The starting design was a 76-residue minibinder that lay with its first and third helices against a response regulator from Spirosoma.

Target sequence: MAPVVPQQWIAFLDADEEDFIFWQFGFKKWGNATELHWFLSAETFLANVTEIKSKPKAMILDGIVPYGSEKAWLTTFLEHVCCQDIPIYLLSAQYNSKDKKDYLDLGAAEYLIKPNTAEELQHTVRQVMTCLNSWHKGI

Starting binder sequence: MSPEEEERRRREYLRRKRSRFLASIINSVSEENGLSDSRVSFFFDLIAVVYSSDDDDERTFDIREVLKLLDDIDDN

Structure prediction before any mutation:
């Protein structure tokens, strides 16, 4: 029996590296040591993903610039071969019921609020992992 | 309020928010591992080191290094 593949990897798109560093810690500690790979922008991710041999198992979209482009990028990723069959999560600093509805209607897996404490980070990491572990196209 | 004062307040808010976030993580790891008061104090002093400069290029120690030290505790 081959050893268990050590981890799924998650694409984390954020213009702010400090946000990524907290999340990387959270997934290592509470997310089954799942690897996060950081991308400064959506364009950077797409430039790199054509050279990567394995697709990410999920995407987390946090600080996508320019402001207001999140819905367009979500739509783009949901239709892209690298990403069309994986859960895509949207992070927001503040709850907005219209944005939540719009993102979920477009096909986002979850609308999440950025954590600001260890408890919130742990909860959110576990929420992402629960959704990821149950994420399957119908059999 | 001037644009310069608004930006300064935003940077201060972000520093405080991230300092509190890092402190929350230190507390969580410390409670889980039963760290001594002196070890906890050491980690809290590191928050001041990490956020002692507004210029990221001038930092000699950052949050990745603090979190790596905390991660090493969990591996023991």
């Amino acid at each position: 029996m081959a050893p268990v593949v050590p981890q799924q990897w998650i694409a984390f798109l954020d213009a702010d590296e400090e946000d990524f560093i907290f999340w990387q810690f959270g997934f290592k500690k509470w997310g089954n040591a799942t690897e996060l790979h950081w991308f400064l922008s959506a364009e950077t991710f797409l430039a790199n993903v054509t050279e990567i041999k394995s697709k990410p198992k999920a995407m987390i979209l946090d600080g996508i610039v320019p402001y207001g482009s999140e819905k367009a990028w979500l739509t783009t990723f949901l239709e892209h071969v690298c990403c069309q069959d994986i859960p895509i999560y949207l992070l927001s600093a503040q709850y907005n019921s219209k944005d939540k509805k719009d993102y979920l209607d477009l096909g986002a897996a979850e609308y999440l609020i950025k954590p600001n404490t260890a408890e919130e980070l742990q909860h959110t990491v576990r929420q992402v992992m629960t959704c990821l572990n149950s994420w399957h196209k119908g059999i | 309020m001037s644009p310069e004062e608004e930006e300064r307040r935003r940077r201060e808010y972000l520093r405080r928010k991230r300092s509190r976030f890092l402190a929350s993580i230190i507390n969580s790891v410390s409670e889980e591992n039963g760290l001594s008061d002196s070890r906890v104090s050491f980690f809290f002093d590191l928050i001041a080191v990490v956020y002692s400069s507004d210029d990221d290029d001038e930092r000699t120690f950052d949050i990745r290094e603090v979190l790596k030290l905390l991660d090493d505790i969990d591996d023991n």

All structures and binding outcomes described here were computed, not measured. Binder helix 1 spanned the target's Phe22 and Phe25 and the stretch from Pro115 to Leu121, while helix 3 followed the target helix bearing Ile21. Acidic target residues, Asp16 to Asp19, lay at one end of this hydrophobic patch, and Lys28 and Lys29 at the other. Each variant was compared with the baseline, the best design up to that point, initially the starting design.

The first variant changed Lys17 to Phe in helix 1 and Asp56 to Asn in helix 3. The lysine had rested against target Asn116, and the aspartate had grazed target Glu18. The pair was predicted to weaken binding. Phe17 still met target Asn116, while Asn56 made no lasting contact. An aromatic ring may suit that polar loop poorly, but the contacts gave no clear explanation.

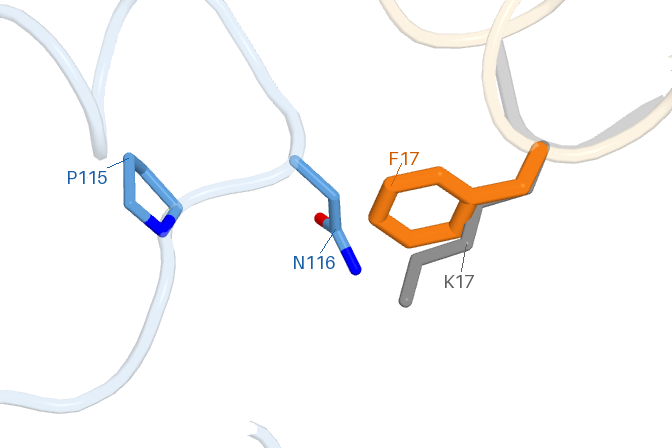
Binder Lys17 to Phe near target Pro115 and Asn116, with the old side chain gray, the new one orange and target residues blue. These views use one predicted model apiece and draw its polar contacts as dashes; a bond that most other predictions lack is treated as absent in the text.

Arg18 to His was combined with Ile63 to Trp. Arg18, in helix 1, had formed salt bridges with target Asp16, Glu18 and Asp19 and leaned on target Phe22. Ile63, in helix 3, had touched target Glu18, Ile21 and Phe22. A large predicted loss followed, and the complex could not be modelled reliably. Histidine lacks arginine's reach and is mostly uncharged, and tryptophan may have crowded the interface.

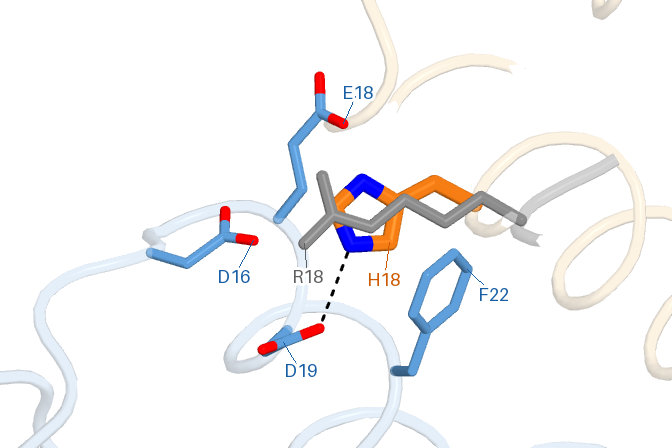
Binder Arg18 to His, with target Asp16, Glu18, Asp19 and Phe22.

Next came Ile63 to Tyr, at the same hydrophobic contact, with Arg64 to Lys. Arg64 had paired with target Glu17 and lain against target Ile21. Binding was predicted to weaken. Tyr63 retained only target Phe22, and Lys64 kept target Ile21 without the salt bridge. The ring perhaps fitted less well than an aliphatic side chain, although the two edits were not separated.

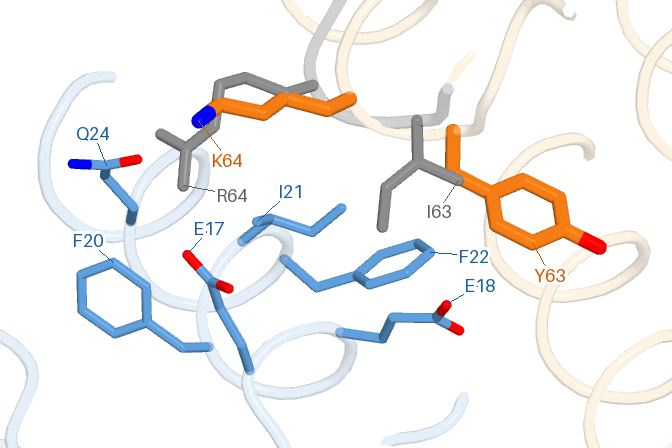
Binder Ile63 to Tyr and Arg64 to Lys, with target Glu17, Glu18, Ile21 and Phe22.

Another variant changed Arg18 to Lys, facing the acidic cluster, and Phe21 to Ile. The binder's Phe21 had nestled among target Phe22, Pro115, Asn116, Thr117 and Leu121. The result was a predicted loss. Lys18 kept the salt bridges to target Asp16 and Glu18 but not Asp19, and Ile21 reached only target Phe22 and Asn116. Both replacements engaged less of the target, so either could have contributed.

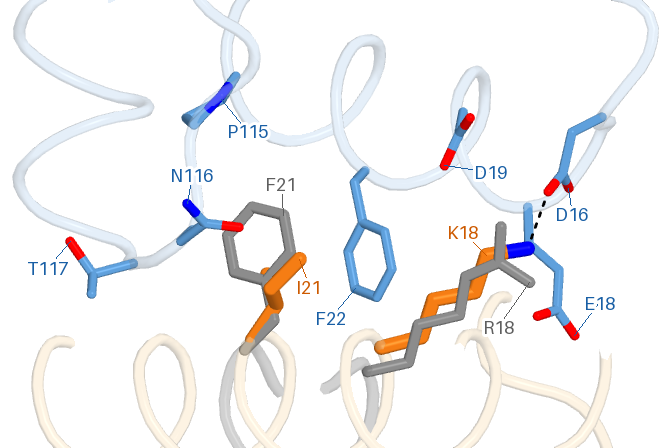
Binder Arg18 to Lys and Phe21 to Ile, with target Asp16, Glu18, Asp19, Phe22 and Pro115 to Thr117.

Ile25 to Thr was tested alone, at a helix 1 position that had contacted target Phe22, Phe25 and Ala118. It was predicted to weaken binding greatly, and no dependable binding arrangement emerged. Threonine is shorter and carries a hydroxyl, which this nonpolar surface probably could not satisfy.

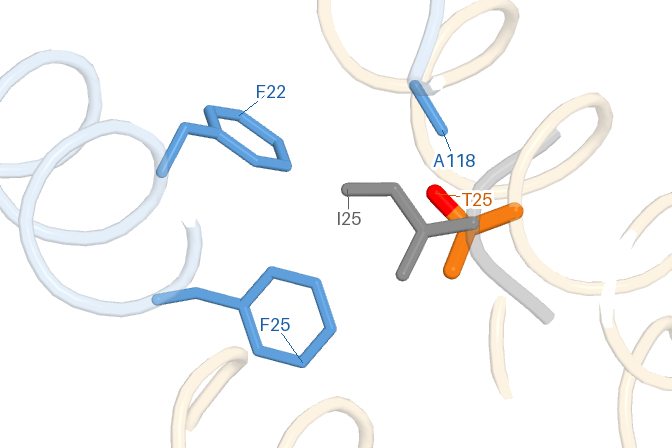
Binder Ile25 to Thr, with target Phe22, Phe25 and Ala118.

Phe21 to Val was paired with Arg64 to Gly, replacing the ring beside the target's Pro115 loop and the arginine over target Glu17 and Ile21. The predicted loss was large, leaving the binder's placement uncertain. Valine probably underfilled the ring's space, while glycine removed a side chain and may have loosened helix 3.

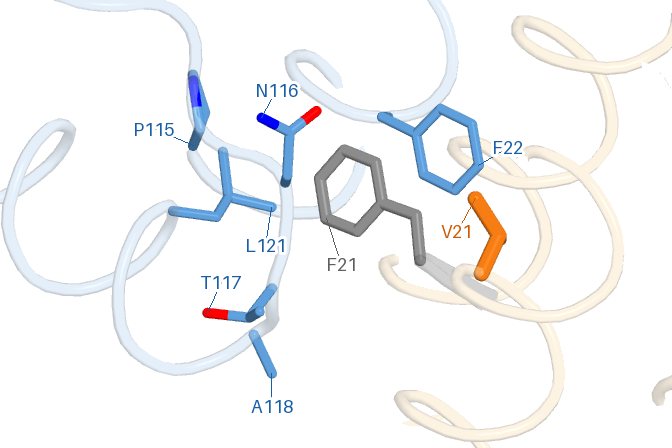
Binder Phe21 to Val, overlaid on the earlier design's pose, with target Phe22, Pro115 to Ala118 and Leu121.

Ile63 to Glu and Leu67 to Ala altered successive turns of helix 3. Both old residues had touched target Ile21 and Phe22, with Ile63 also meeting target Glu18 and Leu67 target Phe25. Together the edits were predicted to weaken binding sharply, and no trustworthy complex was obtained. Lost hydrophobic cover and a negative charge near target Glu18 were both plausible causes.

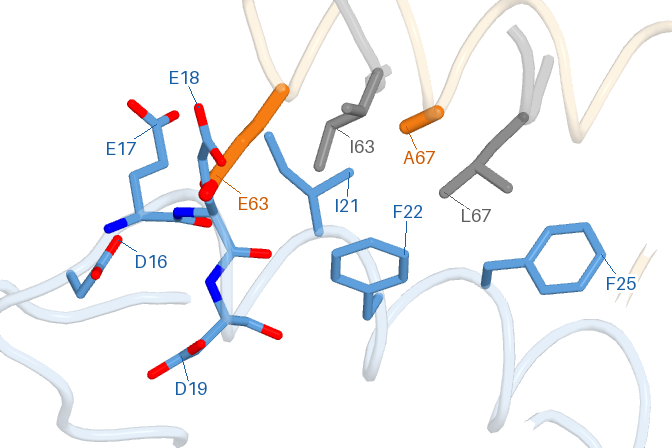
Binder Leu67 to Ala and Ile63 to Glu, overlaid on the earlier design's pose, with target Asp16 to Asp19, Ile21, Phe22 and Phe25.

Ile25 to Val returned to the position facing target Phe22, Phe25 and Ala118. This gave a predicted loss, milder than with threonine. Val25 kept the same partners, so its missing carbon presumably made the fit looser. The two substitutions suggested that both size and nonpolar character mattered here.

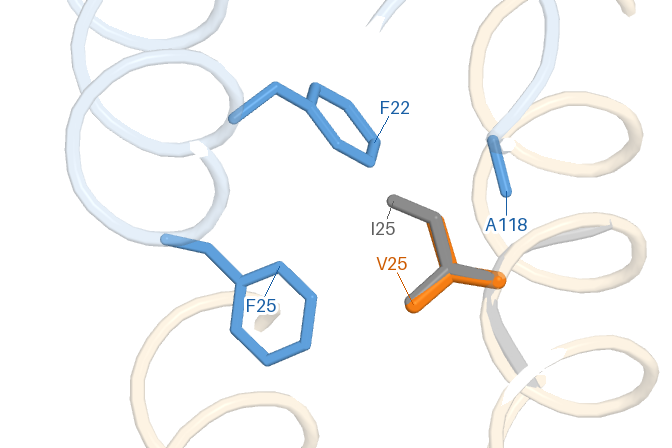
Binder Ile25 to Val, with target Phe22, Phe25 and Ala118.

Arg18 to Asn and Leu67 to Glu replaced the partner of the acidic cluster and the leucine over target Ile21, Phe22 and Phe25. Predicted binding weakened greatly, and the binder could not be placed with confidence. Asparagine cannot form salt bridges, and a carboxylate would be costly to bury against hydrophobic side chains, so either edit may have been responsible.

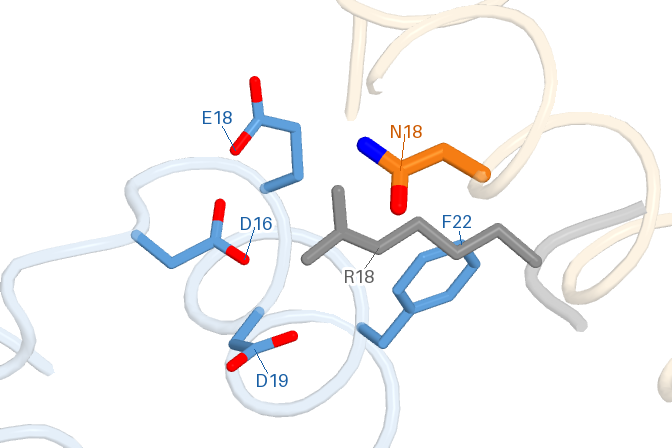
Binder Arg18 to Asn, with target Asp16, Glu18, Asp19 and Phe22.

Asp71 to Tyr changed a helix 3 residue that had formed a salt bridge with target Lys28. The edit was predicted to strengthen binding and entered the baseline. Tyr71 lay against that lysine, whose long hydrocarbon stem probably offered the ring a useful surface. The gain may also have reflected shifts elsewhere: binder Tyr51 hydrogen-bonded to target Glu18 and binder Thr60 met target Glu17, although binder Leu67 lost touch with target Ile21.

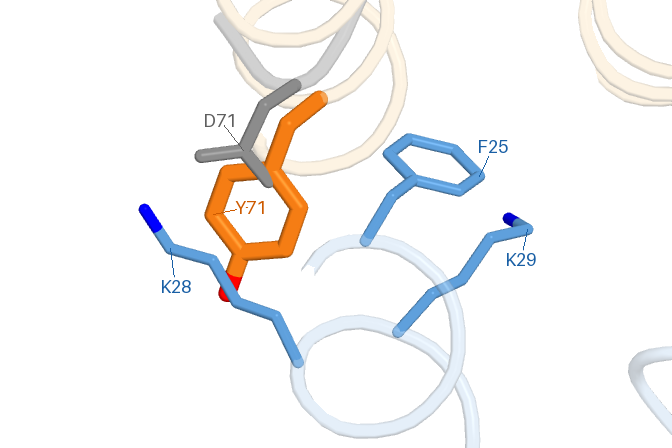
Binder Asp71 to Tyr, with target Phe25, Lys28 and Lys29.

On this baseline, Arg18 to Phe was combined with Ile25 to Val, at the positions facing the acidic cluster and the target's Phe22, Phe25 and Ala118. The outcome was a large predicted loss. Phe18 lay against the acidic residues without salt bridges, Val25 lost target Ala118, and binder Ile63 lost target Ile21. Binder Lys17 paired with target Asp19 but approached the like-charged target Lys114. Since Val25 alone had cost less on the earlier baseline, removing the arginine probably added to the loss.

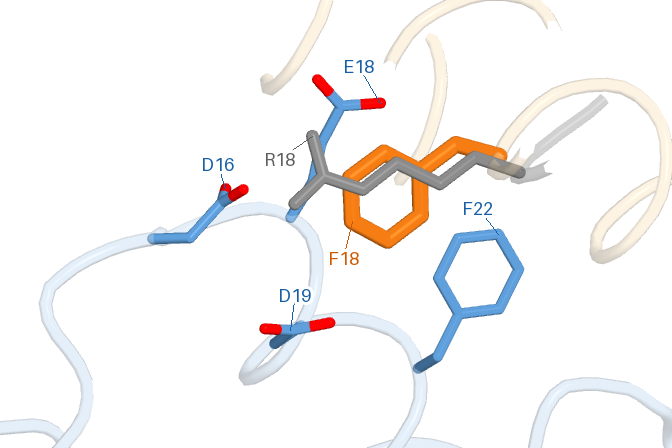
Binder Arg18 to Phe, with target Asp16, Glu18, Asp19 and Phe22.

Arg64 to Gln replaced a residue that, in this baseline, paired with target Glu17, touched target Ile21 and hydrogen-bonded to target Gln24. Predicted binding was essentially unchanged, and the baseline kept arginine. Gln64 preserved only the contact with target Ile21. The polar interactions therefore appeared dispensable, which pointed toward the partner edits in the earlier Lys64 and Gly64 variants without settling their causes.

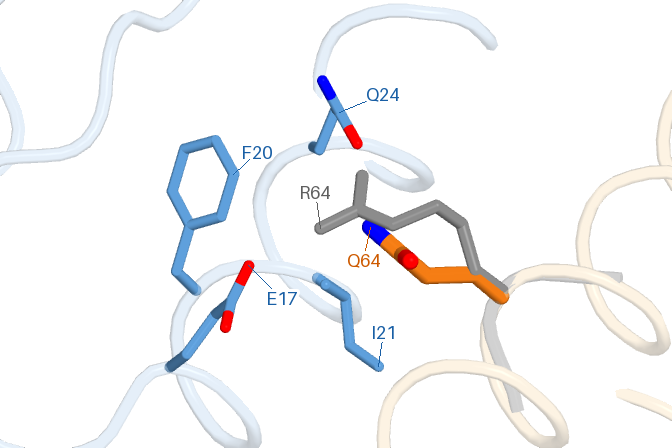
Binder Arg64 to Gln, with target Glu17, Phe20, Ile21 and Gln24.

Leu22 to Tyr altered a helix 1 residue whose only target partner had been Phe22. It was predicted to weaken binding severely, with no reliable model of the complex. The larger ring and its hydroxyl may not have fitted where leucine had.

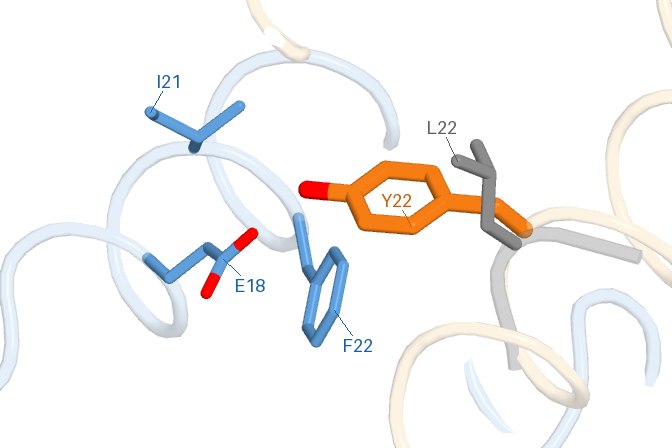
Binder Leu22 to Tyr, with target Glu18, Ile21 and Phe22.

Leu22 to His put a smaller ring in place of the same contact with target Phe22. This too brought a large predicted loss and an unresolved binding position. Both results suggested a need for a compact, nonpolar side chain, despite the leucine's limited reach across the interface.

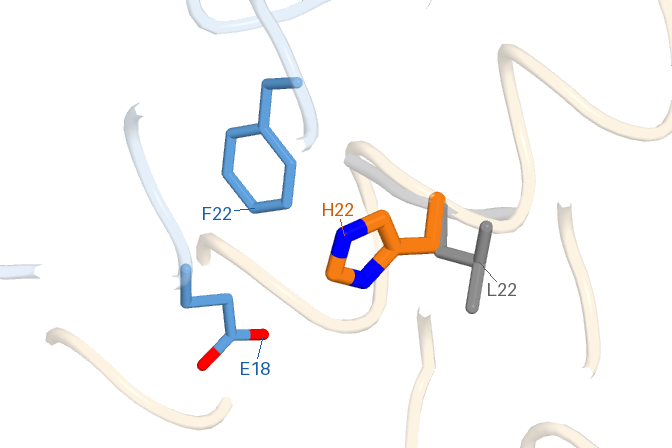
Binder Leu22 to His, with target Glu18 and Phe22.

Glu65 to Pro was made with Leu67 to Ala. Glu65 had no persistent target partner, whereas Leu67 covered target Phe22 and Phe25. The variant was predicted to weaken binding greatly and yielded no credible docking arrangement. Proline may have distorted helix 3 and alanine may have left a gap, but their effects could not be told apart.

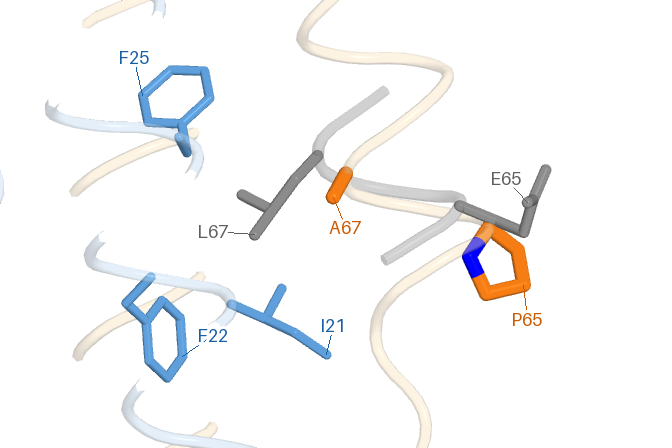
Binder Leu67 to Ala and Glu65 to Pro, with target Ile21, Phe22 and Phe25.

Lys17 to Arg was joined by Asp74 to Ser. Lys17 had only brushed target Asn116, and Asp74, in helix 3, had formed a salt bridge with target Lys29. The pair produced a predicted gain and was carried forward. Arg17 lay against target Asn116 and hydrogen-bonded to it, Ser74 hydrogen-bonded to target Lys29, and binder Tyr71 now also reached target Phe25 and Lys29. Arginine's added hydrogen-bond donors and the tyrosine's broader contact could each have helped, but neither edit was tested alone.

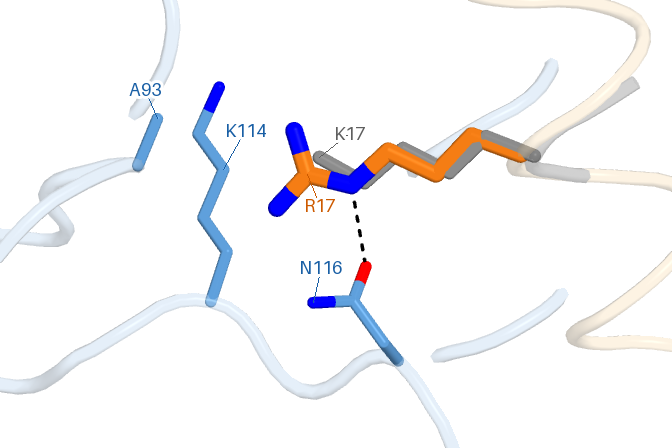
Binder Lys17 to Arg, with target Ala93, Lys114 and Asn116.

Thr60 to Ala was combined with Ile63 to Leu in helix 3. Thr60 had touched target Glu17 and Ile21, and Ile63 now touched target Glu18 and Ile21. These edits were predicted to strengthen binding and joined the baseline. Ala60 only skimmed the threonine's partners, while Leu63 extended to target Phe22. Binder Asp57 came near the like-charged target Glu17, and binder Arg17 no longer lay snugly against target Asn116. Leucine's shape may have fitted better, or both residues may have steadied the helix.

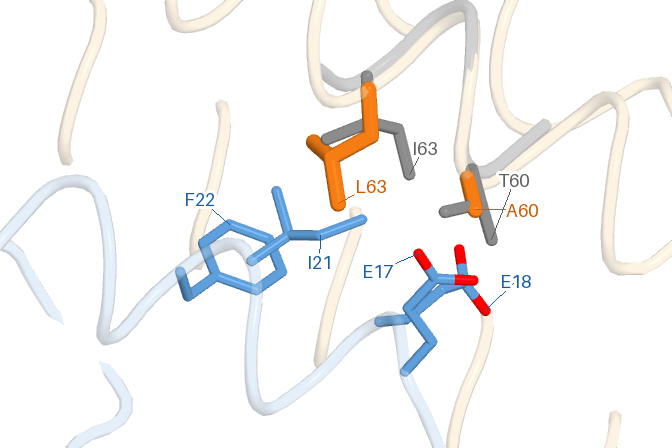
Binder Ile63 to Leu and Thr60 to Ala, with target Glu17, Glu18, Ile21 and Phe22.

That variant was the best overall, a large predicted gain over the start with a confidently modelled interface. It carried Lys17 to Arg, Thr60 to Ala, Ile63 to Leu, Asp71 to Tyr and Asp74 to Ser.

Final binder sequence: MSPEEEERRRREYLRRRRSRFLASIINSVSEENGLSDSRVSFFFDLIAVVYSSDDDDERAFDLREVLKLLYDISDN

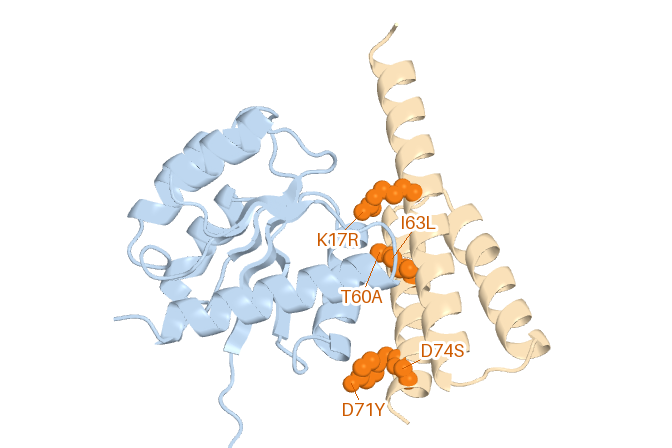
The final complex, with the target pale blue, the binder pale orange and side chains that differ from the start as orange spheres.

The predictions favored close hydrophobic cover of target Ile21, Phe22 and Phe25 by binder Leu22, Ile25, Leu63 and Leu67, with binder Phe21 filling the space beside the target's Pro115 loop. At the acidic end they favored long, positive side chains: binder Arg18 bridging to target Asp16, Glu18 and Asp19, and binder Arg17 reaching target Asp19, Asn116 and the Pro115 backbone. Near target Lys28 and Lys29, they preferred binder Tyr71 to aspartate, and a serine at 74 accompanied a further gain. Binder position 64 tolerated glutamine.

The predictions argued most directly against polar rings at binder position 22 and smaller or polar residues at 25. Paired edits also cautioned against replacing binder Arg18, shrinking Phe21 or Leu67, placing aromatic rings at 63 or acids at 63 or 67, and putting glycine or proline within helix 3.